# A minibinder for a bacterial Stage 0 sporulation protein A homolog

The target, a Stage 0 sporulation protein A homolog from bacteria, has this sequence: MAISILIVDNDEITRDILFRLVSNSLPSAILHVTARFELALYLCETFQVDILVTTTSMPPTSSNDMIEAVRGIKYNPTKIIIMTSSGDQKVLDKLSDIPNTYIIQKPINMNELIDLIKEKIAEIEIGRLGQSRSTL

The starting binder, 72 residues long, has this one: EDFEFADKEAVENLKTFSSEELKKIFKIATGKPFPFKGKYKLKQIYEKDDTFYLKLKDEKGKEILYKAKKKQ

Backbone model:
């Protein structure tokens, strides 16, 4: 099953940069890009999004509300990569405590982002090979 | 900027969306009804400016590019 990546960011320049970066670096991945947290949440509810890439600084809606909503979806293994401009260590520590959630600080190092995505893809693919589901 | 395809094998593994699921995606993204009936594989969602891009593939393998402007 192909890896599905969803990018959510209100800033159009950032969306274009990330779209080009991920498309070029991971051409086998299914890639969706939206400015809208409501659409992103619906996509996470309706099909398996493997990796969600988002930011914590989008006005007027906090990405924390979306992250909490995705985490409330039952049996959702989505890995969340948060791009943040916060330098506050207390905020960073709190975000890092959330399961399956990973932090990259802005300004974004593009190699760091792609390497992290590739690392999480490898974990997902290994998990798929090592797990069997009972057919009932 | 135009959509880019994943490779052919990735397309074959896509989730098939029902008409009802696609209607919700369209309503959230554009406020407009989804004009197609049936089931489609969703190849890509992309938003740029006031335009929503949706690439679909039907069960016969026909590719459909849908674009809709968001009205304010």
């Amino acid at each position: 099953m192909a890896i599905s990546i969803l990018i959510v960011d209100n800033d159009e320049i950032t969306r274009d940069i990330l779209f080009r970066l991920v498309s070029n670096s991971l051409p086998s991945a299914i890639l969706h890009v939206t400015a809208r947290f409501e659409l992103a949440l619906y996509l996470c509810e309706t099909f398996q999004v493997d990796i969600l890439v988002t930011t914590t600084s989008m006005p007027p809606t906090s990405s924390n509300d979306m992250i909490e909503a995705v985490r409330g979806i039952k049996y959702n293994p989505t890995k969340i990569i948060i791009m943040t401009s916060s330098g506050d260590q207390k905020v960073l520590d709190k975000l890092s405590d959330i399961p399956n959630t990973y932090i990259i600080q802005k300004p974004i190092n593009m190699n760091e982002l792609i390497d992290l995505i590739k690392e999480k893809i490898a974990e997902i693919e290994i998990g798929r090979l090592g797990q069997s589901r009972s057919t009932l | 900027e135009d959509f880019e395809f994943a490779d052919k094998e990735a397309v074959e593994n896509l989730k098939t969306f029902s008409s009802e699921e696609l209607k919700k995606i369209f309503k959230i993204a554009t406020g407009k009804p989804f004009p197609f009936k049936g089931k489609y594989k969703l190849k890509q969602i992309y938003e740029k400016d006031d335009t929503f891009y949706l690439k679909l593939k039907d069960e016969k393998g026909k590719e459909i590019l849908y674009k809709a402007k968001k009205k304010q």

Nothing here is tested at the bench: the structures and all changes in binding are computed.

The site centers on a target strand, I30 to T34, followed by a loop carrying R36. On one side lies a helix presenting L39, Y42, L43 and T46, with F47 just past its end. On the other lies a helix bearing E12, R15, D16 and F19.

The binder lays its own strand along the target's, pairing backbones at I45 and E47. Its helix meets the target's Y42 region through K24, I25 and I28, and the preceding loop reaches I30 and F47. Each step modifies the working design, the best one so far, and is compared with it.

## The binder's helix, strand and long loop

What happens when the binder takes I28T and E47I together? Predicted affinity is far lower, and the pair is dropped. In the starting complex, I28 rests against the target's E38, L39 and Y42, while E47 hydrogen-bonds to T34 and the backbone of A35. Threonine offers less nonpolar surface, and isoleucine's side chain cannot form those bonds. Either loss could matter, but the variant has no reliable placement to examine.

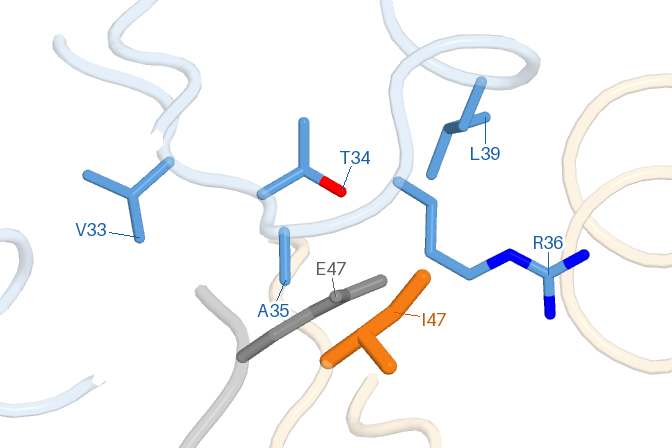
E47I beside the target's V33 to R36 and L39, with the old side chain gray, the new one orange and target residues blue. The close-ups each come from a single predicted structure, whose polar contacts are dashed; the description keeps to bonds found in a majority of the models.

How does the binder respond to L14V with L42F? The pair is predicted to impair binding severely and is not kept. Loop residue L14 lies on the target's I30, and strand residue L42 on its H32. Valine may fall short, or phenylalanine may crowd the strand edge. With the binder's position now uncertain, the two explanations cannot be separated.

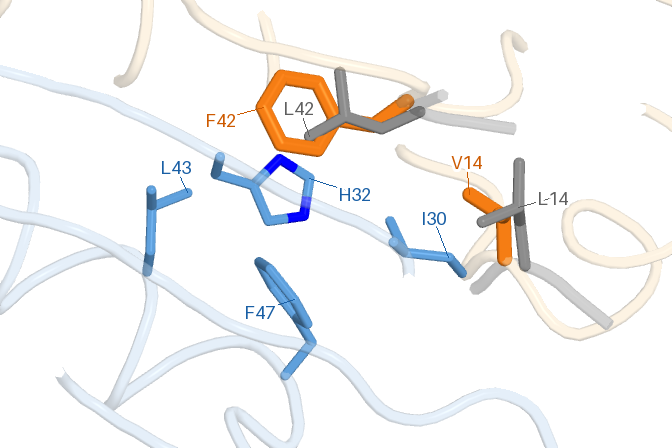
L42F and L14V with the target's I30, H32, L43 and F47.

What do N13S and Y46P do? They are computed to be highly unfavorable, so the starting design stays. The binder's N13 only grazes the target's N-terminus, whereas Y46 covers F19 and V33 and hydrogen-bonds to D16. No dependable complex emerges. Proline is the likelier cause, since it removes the aromatic ring and a backbone NH in mid-strand, though it is not tested alone.

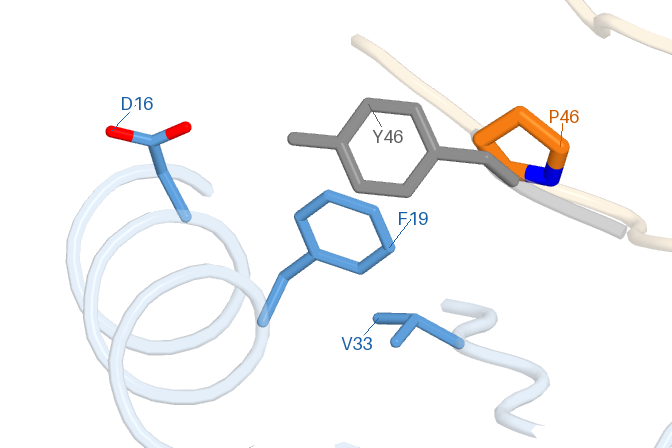
Y46P near the target's D16, F19 and V33.

And what of D7K and K15P, both in the long loop? Predicted affinity is higher, and both enter the working design. The binder's D7 brushes the target's P27 and S28, while K7 makes no lasting contact. P15 sits against the target's F47, as the lysine did. Proline's ring suits an aromatic neighbor and may stiffen the loop, but the gain belongs to the pair.

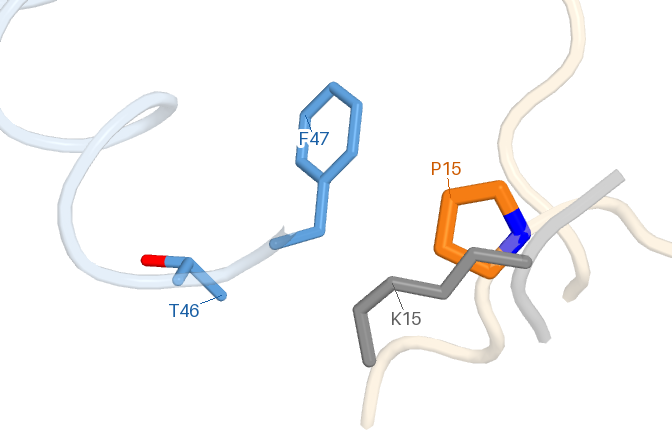
K15P beside the target's T46 and F47.

Where do A29W and Q44Y take the design? They are predicted to be very damaging, and neither is adopted. A29, in the binder's helix, hydrogen-bonds through its backbone to the target's R36, and Q44 bonds to the backbone of the target's L31. Bulky rings could disturb either arrangement, but the resulting complex is too uncertain to show which.

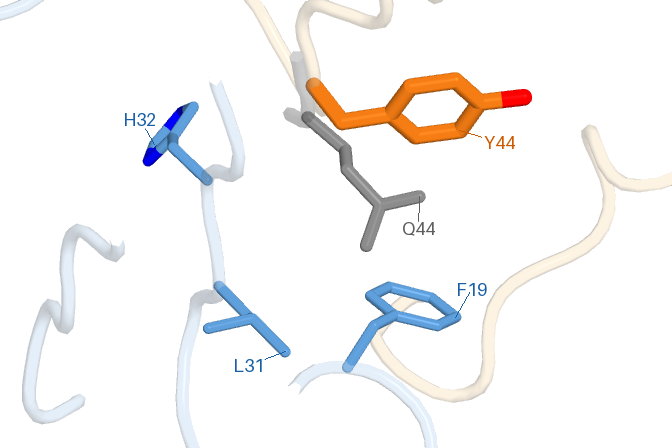
Q44Y with the target's F19, L31 and H32.

## The F47 patch and the middle of the strand

What follows from E21Y with D50K? Predicted affinity is lower, and the working design stands. The binder's helix residue 21 trades contact with the target's T46 for F47, while loop position 50 stays out of contact. The binder shifts: its E47 backbone gains a hydrogen bond to the target's R15, but its F17 leaves T46 and F47. The tyrosine may simply displace an existing partner of that patch.

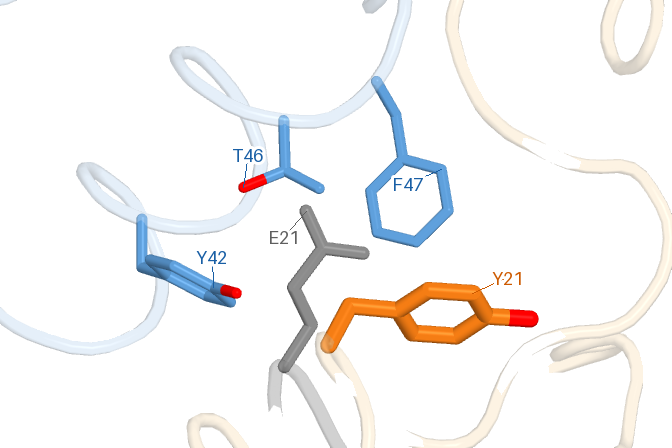
E21Y near the target's Y42, T46 and F47.

What does I45E do on its own? It is predicted to impair binding drastically and is discarded. The binder's I45 bonds through its backbone to the target's H32 and V33, and points its side chain at L39 and L43. Glutamate could make the same backbone bonds, yet the binder no longer docks convincingly. The likely reason is the cost of burying a charge against leucines.

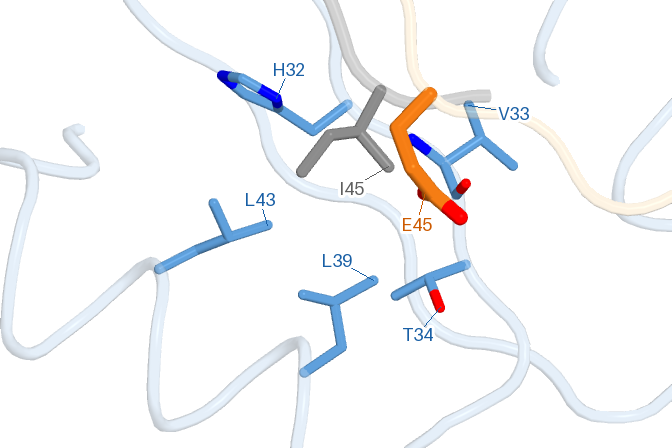
I45E among the target's H32, V33, T34, L39 and L43.

How does the loop replacement F17L fare? It is predicted to improve binding and is carried forward. The phenylalanine presses on the target's T46 and F47, whereas leucine only skims them, and the binder's L42 now reaches F47. A smaller side chain may let its neighbors settle more closely, so less contact at one position can serve the interface as a whole.

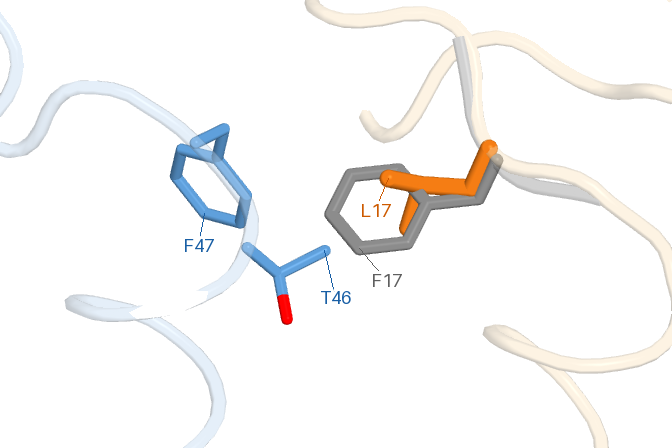
F17L next to the target's T46 and F47.

What comes of pairing K24I with I45Y? Predicted affinity is much lower, and both are set aside. The binder's K24 lies along the target's Y42, and I45 fits against L43 where the strands pair. The variant cannot be placed with confidence. Tyrosine may be too large and polar for position 45, which would fit the glutamate result, but K24I could share the blame.

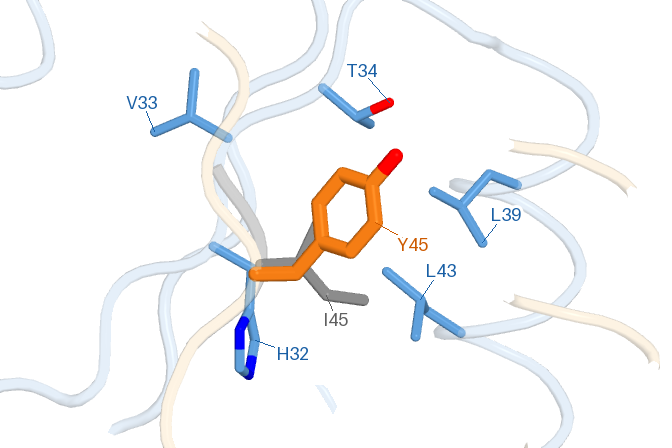
I45Y with the target's H32, V33, T34, L39 and L43.

## The rim of the interface

Does N13E alter binding? Predicted affinity is essentially unchanged, so asparagine stays. In the working design, this binder loop residue rests on the target's M1, and glutamate gives up that contact. A touch at the very end of the target chain probably contributes little.

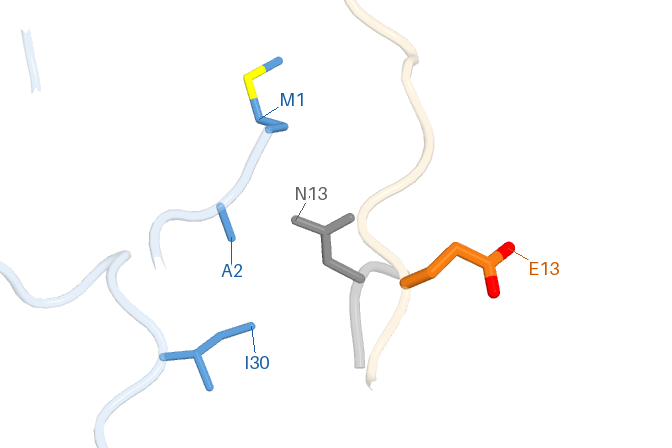
N13E near the target's M1, A2 and I30.

What is the effect of K24Y with K70Q? The combination is computed to be unfavorable and is left behind. Y24 still meets the target's Y42, and Q70 removes a positive charge near the target's R36. The binder's L17 gains contact with F47, and its Y46 recovers a hydrogen bond to D16. However, its E21, I25 and L42 lose their hold on T46, L43 and F47 respectively. That loosening along the target helix may outweigh the gains.

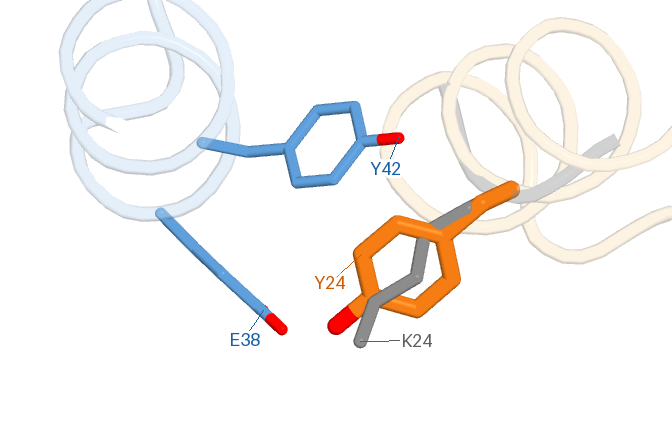
K24Y beside the target's E38 and Y42.

What about the loop replacements A6W and D49N? They are predicted to be tolerated, without enough benefit to be kept. W6 reaches the target's S23, where alanine has no steady partner. N49 keeps the backbone hydrogen bond to the target's E12 while removing a nearby like charge. Both look helpful, but the binder's Q44 loses its bond to L31, perhaps offsetting them.

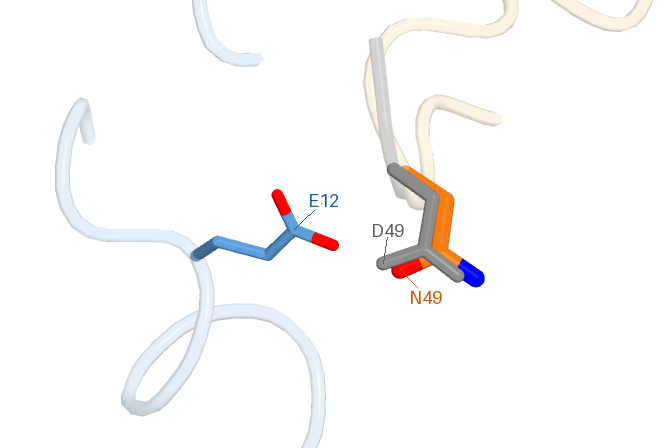
D49N beside the target's E12.

How does N13D compare with the working design? Predicted affinity is about the same, and N13 remains. Aspartate only brushes the target's M1, A2 and I30, in place of asparagine's firmer contact with M1. As with glutamate, a negative charge here seems to matter little.

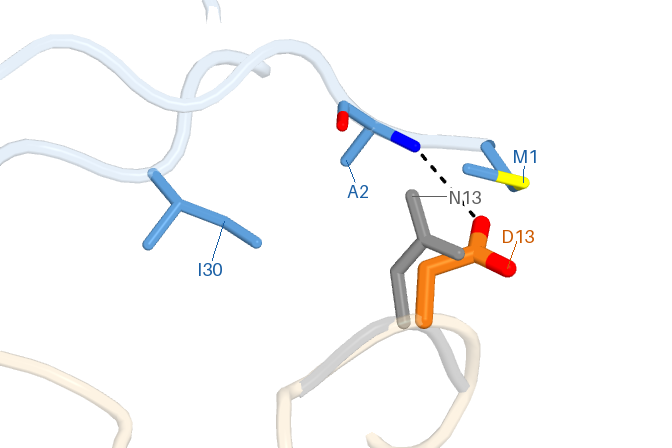
N13D with the target's M1, A2 and I30.

What does A6V bring? It is computed to be neutral and is not retained. Neither alanine nor valine at this loop position holds a contact with the target, so the added nonpolar surface presumably has nothing to cover.

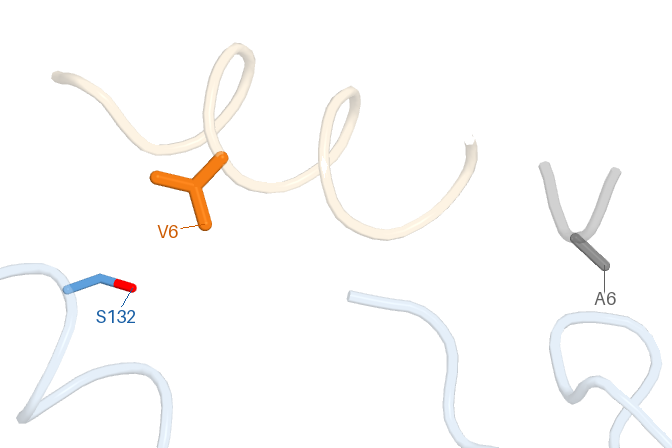
A6V and the target's S132, with the old binder laid onto the new pose.

What happens if P15K restores the original lysine, alongside K41E? Predicted affinity is far lower, so P15 and K41 stay. Position 15 meets the target's F47 either way, and strand position 41 has no steady target contact with either charge. The contacts do not explain the drop. It fits a role for proline in shaping the loop, but the charge reversal may also contribute.

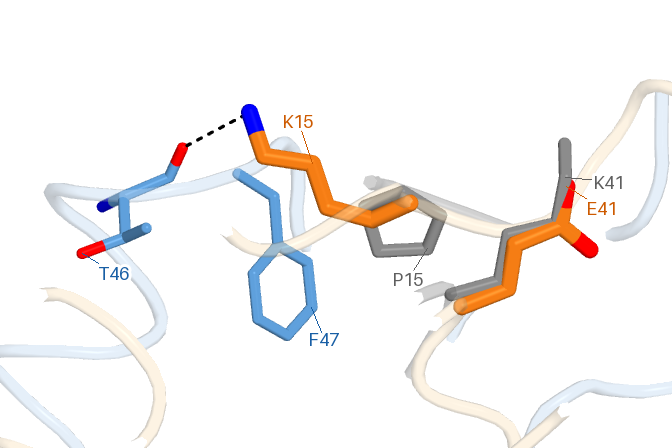
P15K and K41E, shown with the target's T46 and F47.

## The strand and the R36 corner

How does Q44Y behave when combined with D2Q? The pair is predicted to be tolerated, with no clear gain, and is not adopted. The binder's position 2 stays away from the target. Y44 gives up the hydrogen bond to the target's L31 and only grazes L31 and H32, so that bond appears dispensable. This casts suspicion on A29W in the earlier pairing, although the working design has changed since then.

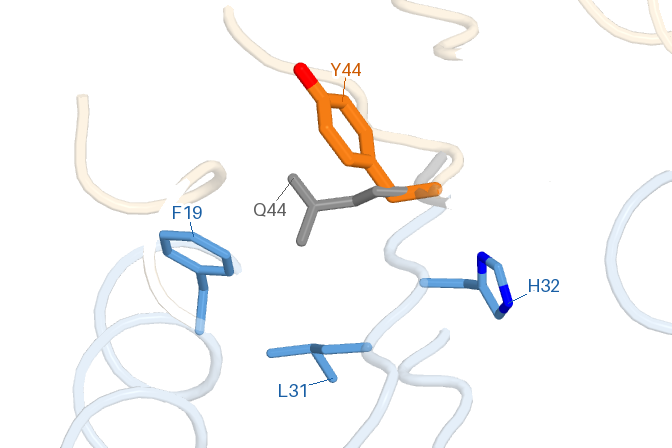
Q44Y alongside the target's F19, L31 and H32.

What results from Y46L with K70A? They are predicted to be advantageous, and both join the working design. Leucine covers the target's F19 and V33, as tyrosine does. Alanine removes the positive charge near the target's R36, which now forms a salt bridge with the binder's E47 and a hydrogen bond with the backbone of K71. Relieved repulsion is a plausible reason. Still, K70Q also removes that charge and gives no net gain alongside K24Y, and neither replacement here is tested alone.

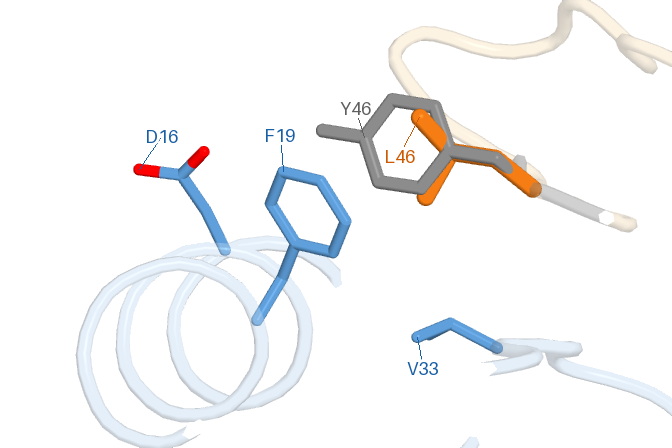
Y46L near the target's D16, F19 and V33.

And what does L46M do? Predicted affinity hardly moves, so leucine is retained. Methionine keeps the contact with the target's F19 but loses V33. Covering F19 with a flexible nonpolar side chain is apparently enough.

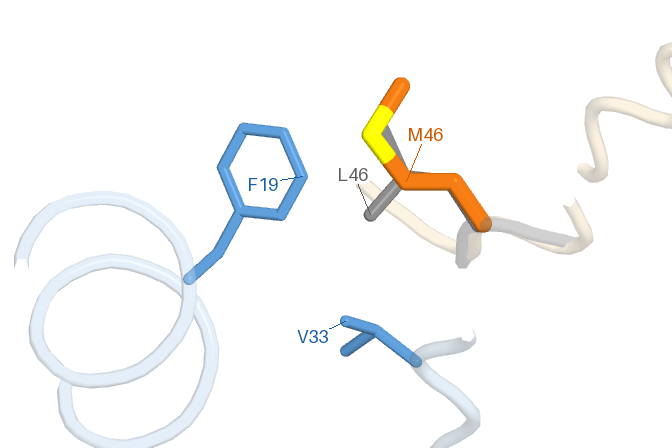
L46M beside the target's F19 and V33.

## The whole interface

The best design carries D7K, K15P, F17L, Y46L and K70A. Its predicted affinity is far higher than that of the start, and its interface is modelled with confidence.

Its sequence is: EDFEFAKKEAVENLPTLSSEELKKIFKIATGKPFPFKGKYKLKQILEKDDTFYLKLKDEKGKEILYKAKAKQ

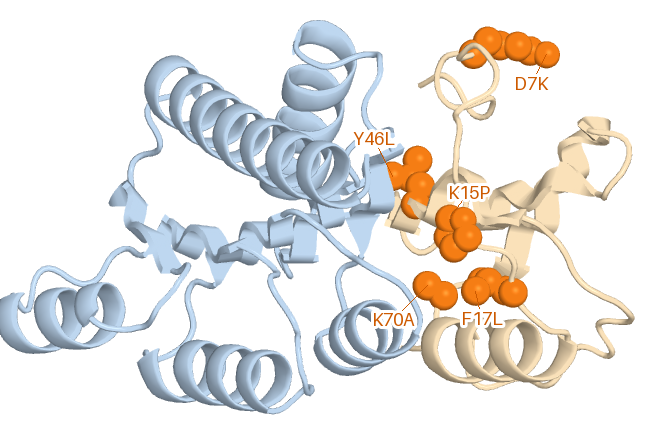
The final complex, with the target pale blue, the binder pale orange and side chains that differ from the start as orange spheres.

The predictions favor a binder strand paired with the target's H32 and V33. Position 45 suits a compact hydrophobe such as isoleucine, facing the target's L43. Position 46 suits leucine or methionine over the target's F19. Glutamate at 47 engages the target's T34, A35 and R36, with an uncharged residue at binder position 70 nearby, while the binder's K48 pairs with the target's D16.

Along the target's L39 and Y42, the favored design keeps the binder's K24, I25 and I28, followed by a small A29. Around the target's I30, H32 and F47, it uses leucines at binder positions 14 and 42, proline at 15, and leucine in preference to phenylalanine at 17. Binder positions 6 and 13 are permissive.

The clearest thing to avoid is a negative charge at binder position 45. On the weaker evidence of paired replacements, the predictions also disfavor proline within the pairing strand and aromatic rings at binder positions 21, 24, 29, 42 and 45.